Scientist: The target is 2,4-dihydroxyhept-2-ene-1,7-dioic acid aldolase from Comamonadaceae, or possibly one domain of it. Its sequence is: MMRREGHVPTPEASRYLQRLCYHFTRKIRVDYDEHRGEAHFPWGLCVLRADSEALHFDCSAEDDASLARVQFAIDSHVELFSRKSPVAVSWQPVQTG

The starting design is a 63-residue minibinder: MTEEEILKIIKQELAYLLIFTIVDFKEMASRAKKNSKKRKKAIKKYKKYKKLWKKLLKILRNN

This is the structural model for those sequences.
């Protein structure tokens, strides 16, 4: 099982969470509210958590390729959503376990 | 709603939809037999839609 954590520093973490999860629901099952989301991608899982300082991502998948697909979906949606005030996810090293 | 507003919504929605389309073609390429026609076609589509998505992002950023 491959895992990777990331975050986006923003005072608008809940708005980002809800918008991202709304757009994800077009293709996948997502359970979410203003503070937490659980996105069930075909390639893996991402748990989103919003606090006053950042939106946090906790991604997991069976292998590197699957994890990269989850990350790409997240990175691309964040890039698109933040196009007028660009932000990017800061990803920590991949964890095996 | 004006035509301009409708076109902006279409561009935004297309950009979001293309993200999953891009991932689908990359996955199809990785599952296809090496050097197969299916793999080459999937890689070609992956590159096409990734390029389109980048252009859409640039357009949306400027508006």
């Amino acid at each position: 099982m491959m895992r990777r954590e990331g975050h986006v520093p923003t005072p608008e973490a809940s708005r980002y969470l809800q918008r991202l999860c709304y757009h994800f629901t077009r293709k996948i099952r997502v359970d979410y509210d203003e503070h937490r989301g659980e996105a069930h991608f075909p390639w893996g899982l991402c748990v989103l958590r919003a606090d006053s300082e950042a939106l946090h991502f906790d991604c997991s998948a069976e292998d590197d390729a699957s994890l990269a697909r989850v990350q790409f979906a997240i990175d691309s949606h964040v890039e698109l959503f933040s196009r007028k005030s660009p932000v990017a996810v800061s990803w920590q090293p991949v964890q095996t376990g | 709603m004006t035509e301009e507003e409708i076109l902006k919504i279409i561009k935004q929605e297309l950009a979001y939809l293309l993200i999953f389309t891009i991932v689908d073609f990359k996955e199809m390429a990785s599952r296809a037999k090496k050097n197969s026609k299916k793999r080459k076609k999937a890689i070609k589509k992956y590159k096409k839609y990734k390029k389109l998505w980048k252009k859409l992002l640039k357009i949306l950023r400027n508006n």

Where does it sit?

Colleague: On a mostly helical surface, where the target's W43, F72, H77 and L80 lie among its positively charged R26, K27, R69 and R83. The binder's first helix covers most of this site, and its second meets the stretch from S76 to R83. Every structure and binding effect here is computed rather than measured.

Scientist: Each step is compared with the current lead, the best design so far. Should the swap L57P be avoided?

Colleague: Yes, predicted binding drops. L57, in the binder's second helix, rests against the target's E79 and L80, and the variant cannot be placed reliably. Proline lacks the backbone NH that a helix needs for hydrogen bonding, so it probably distorts this segment.

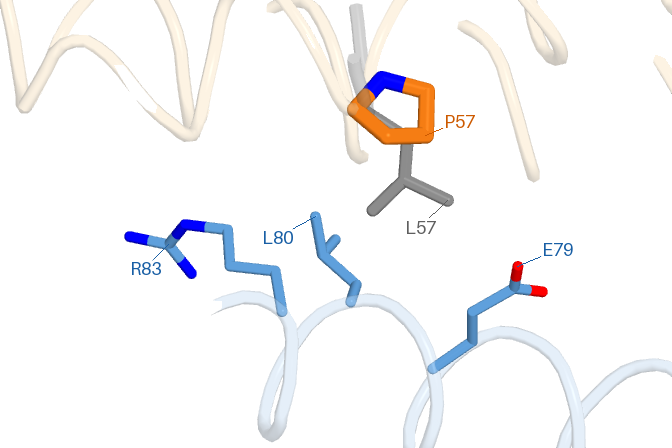
L57P is overlaid on the earlier pose near target E79, L80 and R83, with the old side chain gray, the new one orange and target residues blue. In every panel, a dashed line is a polar contact in that particular model; some don't hold up in repeat predictions, and the text doesn't count them.

Scientist: Is it correct to say that W53H outperforms the current lead?

Colleague: No, it is predicted to underperform. The second helix's W53 lies across the target's S76 and E79, and with histidine the pose becomes uncertain. A smaller, more polar ring may cover that surface less well.

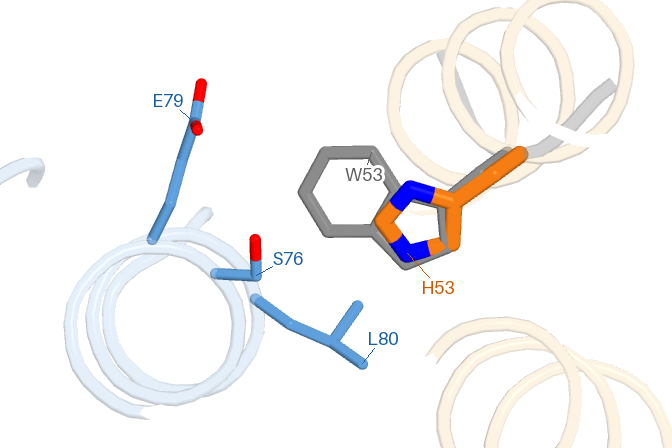
W53H is overlaid on the earlier pose beside target S76, E79 and L80.

Scientist: What does L60F do to binding?

Colleague: It weakens predicted binding. L60, near the end of the second helix, leans on the target's R83. A rigid phenyl ring might fit there less easily than leucine, but there is no dependable pose to confirm it.

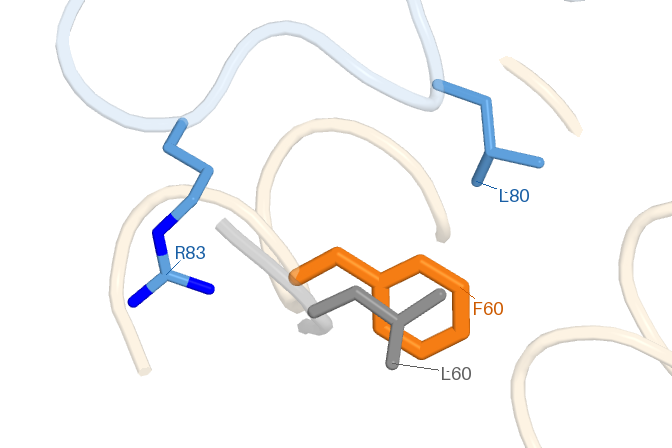
L60F is shown with target L80 and R83.

Scientist: Any binding benefit from E13D?

Colleague: None, it's a predicted liability. E13 in the first helix forms a salt bridge with the target's R26. Aspartate keeps the charge but is one carbon shorter, so reach may be the problem, although the variant's placement is uncertain. The starting design remains the current lead.

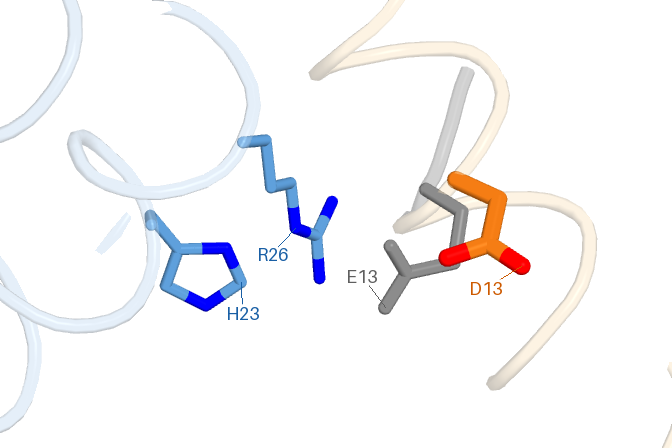
E13D is overlaid on the earlier pose near target H23 and R26.

Scientist: True or false: V23L makes a weaker binder.

Colleague: False, it is predicted to be stronger and becomes the current lead. Valine at this first-helix position touches the target's W43, R69 and F72. Leucine keeps those neighbours and also reaches A73, which suggests that it fills this largely nonpolar space more completely.

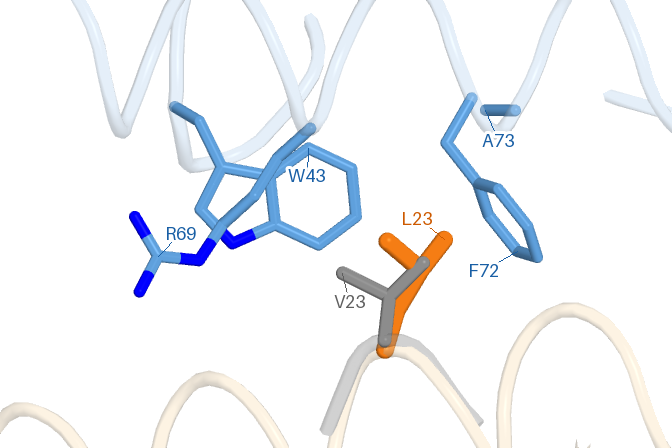
V23L is shown among target W43, R69, F72 and A73.

Scientist: Does binding rise after S30D?

Colleague: Yes, predicted binding rises, and the swap is kept. Further along the first helix, serine's hydrogen bond to the target's R69 becomes a salt bridge, and that charge pairing is the likely benefit. The binder's E27 also regains its packing against R69, and its R61 gains a backbone hydrogen bond to the target's K84.

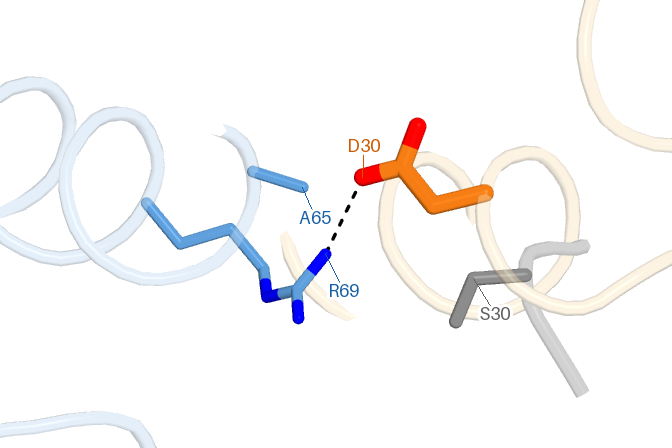
S30D is shown with target A65 and R69.

Scientist: Should the combination of I22V, L23M, D30N and L57F be avoided?

Colleague: Yes, computed binding drops sharply, and no reliable pose emerges. Valine shortens the side chain touching the target's F72, methionine replaces the leucine beside W43, asparagine removes the charge paired with R69, and phenylalanine adds bulk by E79 and L80. Any of these could contribute, and this step cannot separate them.

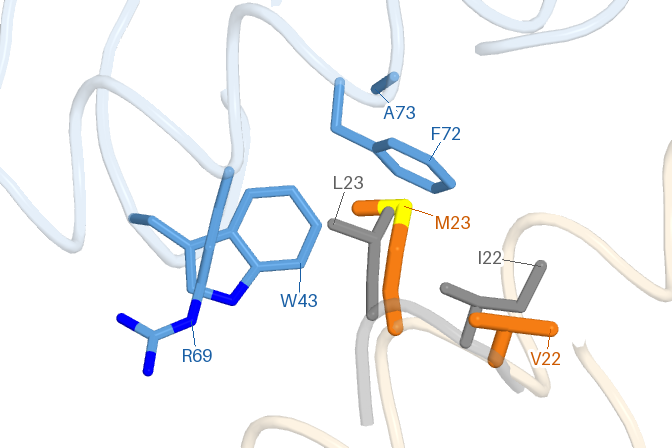
L23M and I22V are shown near target W43, R69, F72 and A73.

Scientist: Would I be correct that I22E outperforms the current lead?

Colleague: No, it is predicted to underperform by a wide margin. The first helix's I22 sits against the target's F72, and with glutamate the binder has no convincing placement. Holding a carboxylate against a nonpolar ring probably costs it water without supplying a partner for its charge.

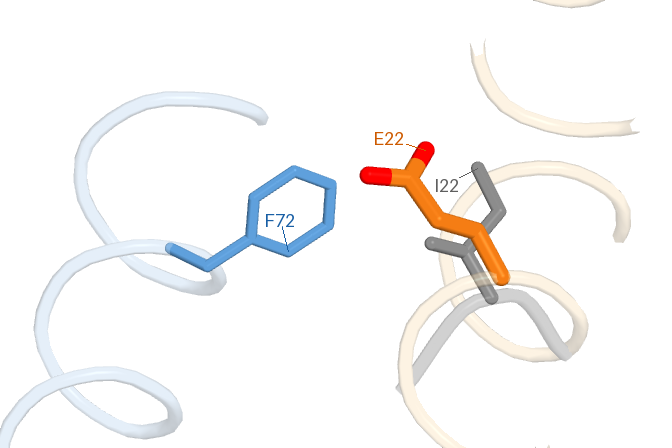
I22E is overlaid on the earlier pose beside target F72.

Scientist: What does L17E do to binding?

Colleague: It strengthens modelled binding and is carried forward. Leucine here in the first helix only grazes the target's K27, whereas glutamate makes a salt bridge with it. The contrast with I22E suggests that a glutamate's value depends on what it faces. The binder's R61 loses a salt bridge to the target's E79, but the design improves regardless.

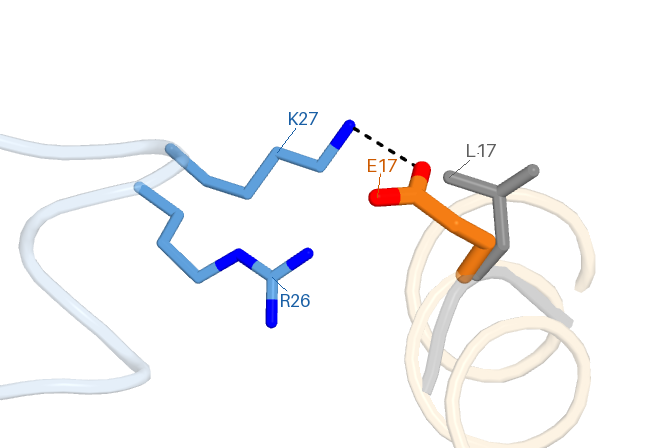
L17E is shown with target R26 and K27.

Scientist: Any benefit from Q12E?

Colleague: Yes, a predicted benefit, so it joins the current lead. The first helix's Q12 hydrogen-bonds to the target's R83. Glutamate has nearly the same shape and forms salt bridges with both R83 and the target's R19, so the added charge is the probable reason.

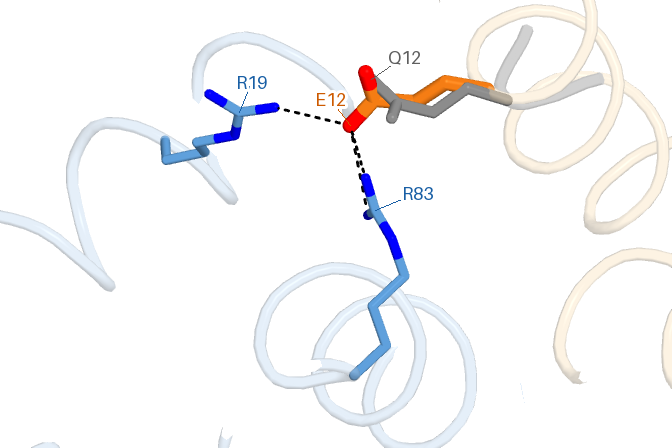
Q12E is shown with target R19 and R83.

Scientist: True or false: Y16L weakens binding.

Colleague: False, predicted binding barely shifts, and the current lead keeps tyrosine. That first-helix ring contacts the target's H23, H77 and L80, and leucine trades H77 for F81, perhaps an even exchange of packing. Elsewhere, the binder's K8 comes close to the target's like-charged R83, and the binder's N63 loses its backbone hydrogen bond to K84.

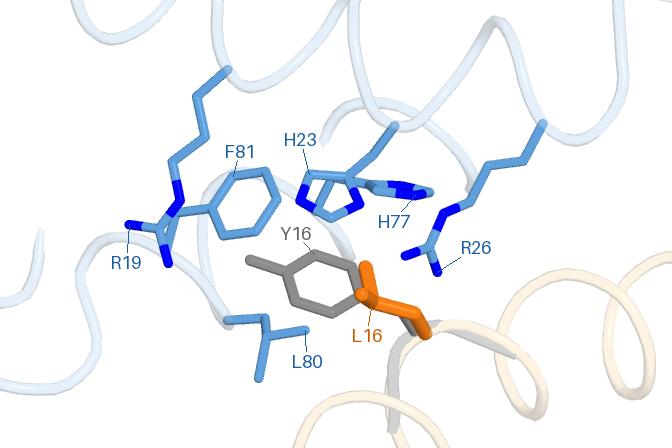
Y16L is shown among target residues including H23, H77, L80 and F81.

Scientist: Tell me whether binding rises after R61D.

Colleague: No, it falls in the prediction. The second helix's R61, by now bridged to the target's E79 again, also lies against R83 and makes a backbone hydrogen bond to K84. Aspartate stays against R83 and forms a salt bridge with it, but the other links disappear, as does the bond from the binder's N63 to K84. Those losses seem to outweigh the new charge pair.

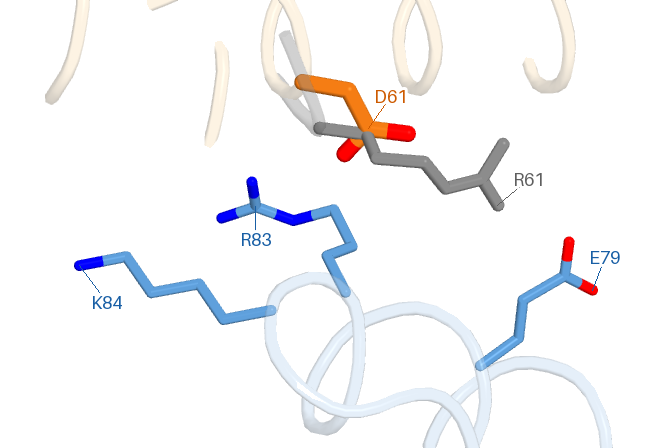
R61D is shown with target E79, R83 and K84.

Scientist: Should E27W be avoided?

Colleague: Yes, expected binding drops steeply. The first helix's E27 hydrogen-bonds to the target's W43 and nestles against W43 and R69. Tryptophan touches the target's P42 and W43, giving up the hydrogen bond and R69. The binder's F20 also loses W43 and its K26 loses R69, so the large ring may be disturbing the packing around it.

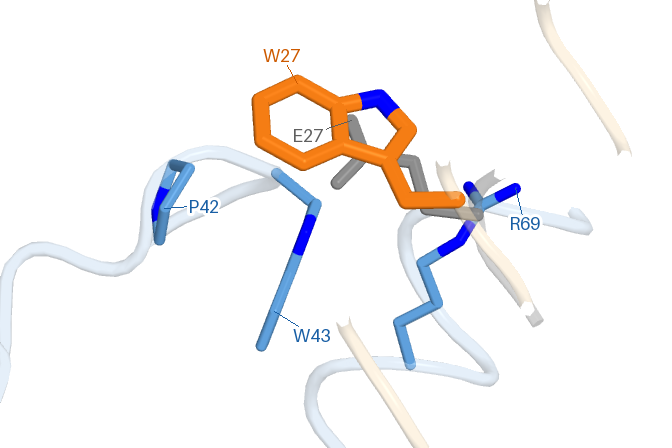
E27W is shown with target P42, W43 and R69.

Scientist: Is it correct that I9E, F20Y, K26N and E27Q together outperform the current lead?

Colleague: Yes, they are predicted to outperform it, and all four first-helix swaps are kept. Position 9 has no consistent target contact before or after. Y20 retains phenylalanine's contacts with the target's K27, W43 and H77 and adds F41. N26 hydrogen-bonds to the target's R69, where lysine simply packed, while Q27 stays against R69 but lets go of W43. The binder's I19 picks up the target's F72, and its L57 loses contact with R83. Fuller aromatic packing and the new hydrogen bond are plausible contributors, but no single swap can take the credit.

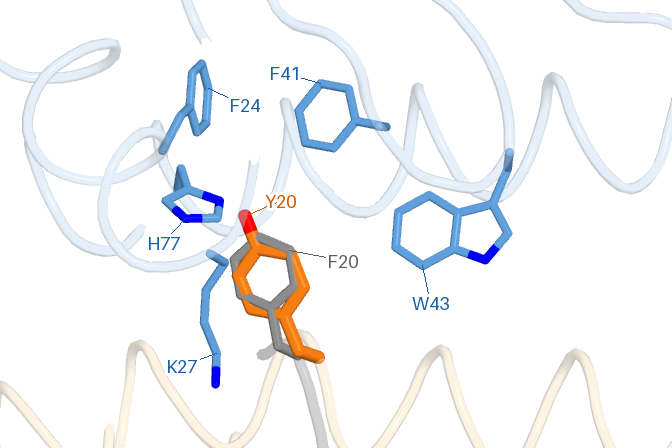
F20Y is shown among target F24, K27, F41, W43 and H77.

Scientist: What does W53F do to binding?

Colleague: Nothing notable. Predicted binding holds steady, and tryptophan stays. Phenylalanine keeps the target's S76 and L80 but loses E79, while the binder's L57 recovers its contact with R83. Given the histidine result, a sizeable hydrophobic ring seems to matter more than tryptophan itself.

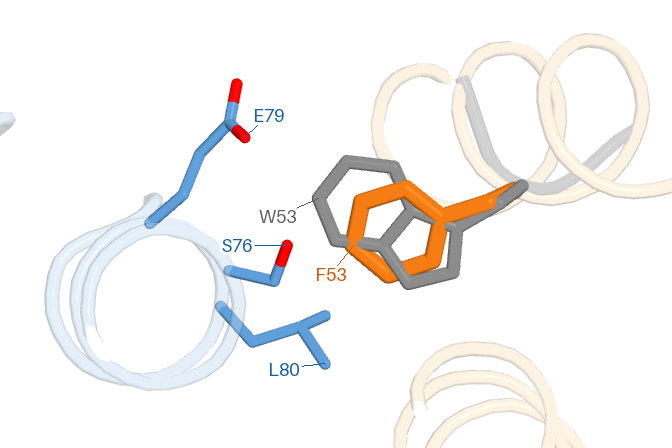
W53F is shown with target S76, E79 and L80.

Scientist: Any benefit from combining Y16N, Q27D, W53Q and L57H?

Colleague: None, it's a large predicted liability. The binder's Y16 and W53 exchange their broad packing for hydrogen bonds to the target's H77 and S76, respectively. D27 adds a salt bridge to the target's R69, H57 keeps leucine's neighbours E79 and L80, and the binder's K8 approaches the like-charged R83. Lost hydrophobic coverage probably outweighs the polar gains, though the swaps cannot be judged individually.

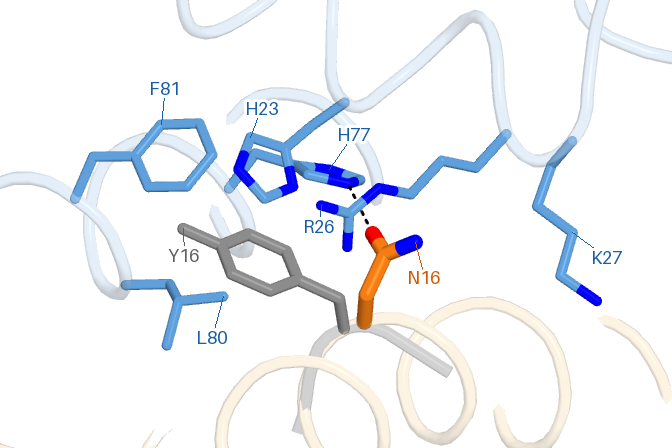
Y16N is shown among target residues including H23, H77, L80 and F81.

Scientist: Which design comes out best overall?

Colleague: The one carrying I9E, Q12E, L17E, F20Y, V23L, K26N, E27Q and S30D. It is predicted to bind far better than the start, with a confidently modelled interface. Its sequence is: MTEEEILKEIKEELAYELIYTILDFNQMADRAKKNSKKRKKAIKKYKKYKKLWKKLLKILRNN

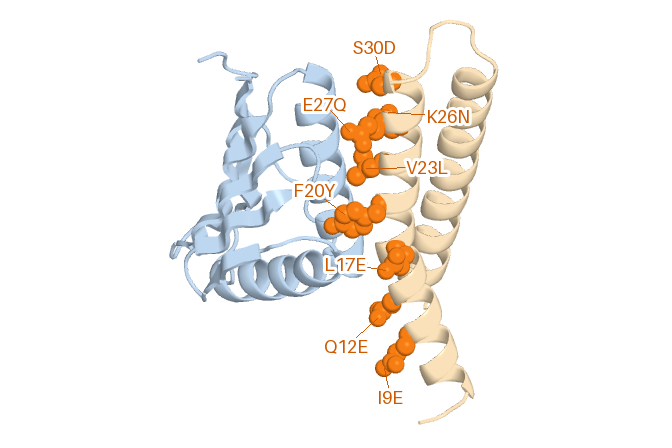
The final complex shows the target in pale blue and the binder in pale orange, with side chains that differ from the start as orange spheres.

Scientist: So what does this target want from a binder?

Colleague: The predictions favor a hydrophobic centre flanked by well-placed acids. On the binder's first helix, A15, Y16, I19, Y20, I22 and L23 cover the target's surface around W43, F72, H77 and L80. Leucine beats valine at 23 and can stand in for tyrosine at 16. The second helix does best with tryptophan or phenylalanine at 53, leucines at 57 and 60, and arginine at 61.

Around that centre, the predictions favor glutamates at binder positions 12, 13 and 17, facing the target's R83, R26 and K27, and aspartate at 30 facing R69, which the binder's N26 and Q27 also contact. They argue against proline at 57, a negative charge at 22 or 61, a shorter acid at 13, bulky rings at 27 or 60, and trading broad hydrophobic packing for small polar side chains.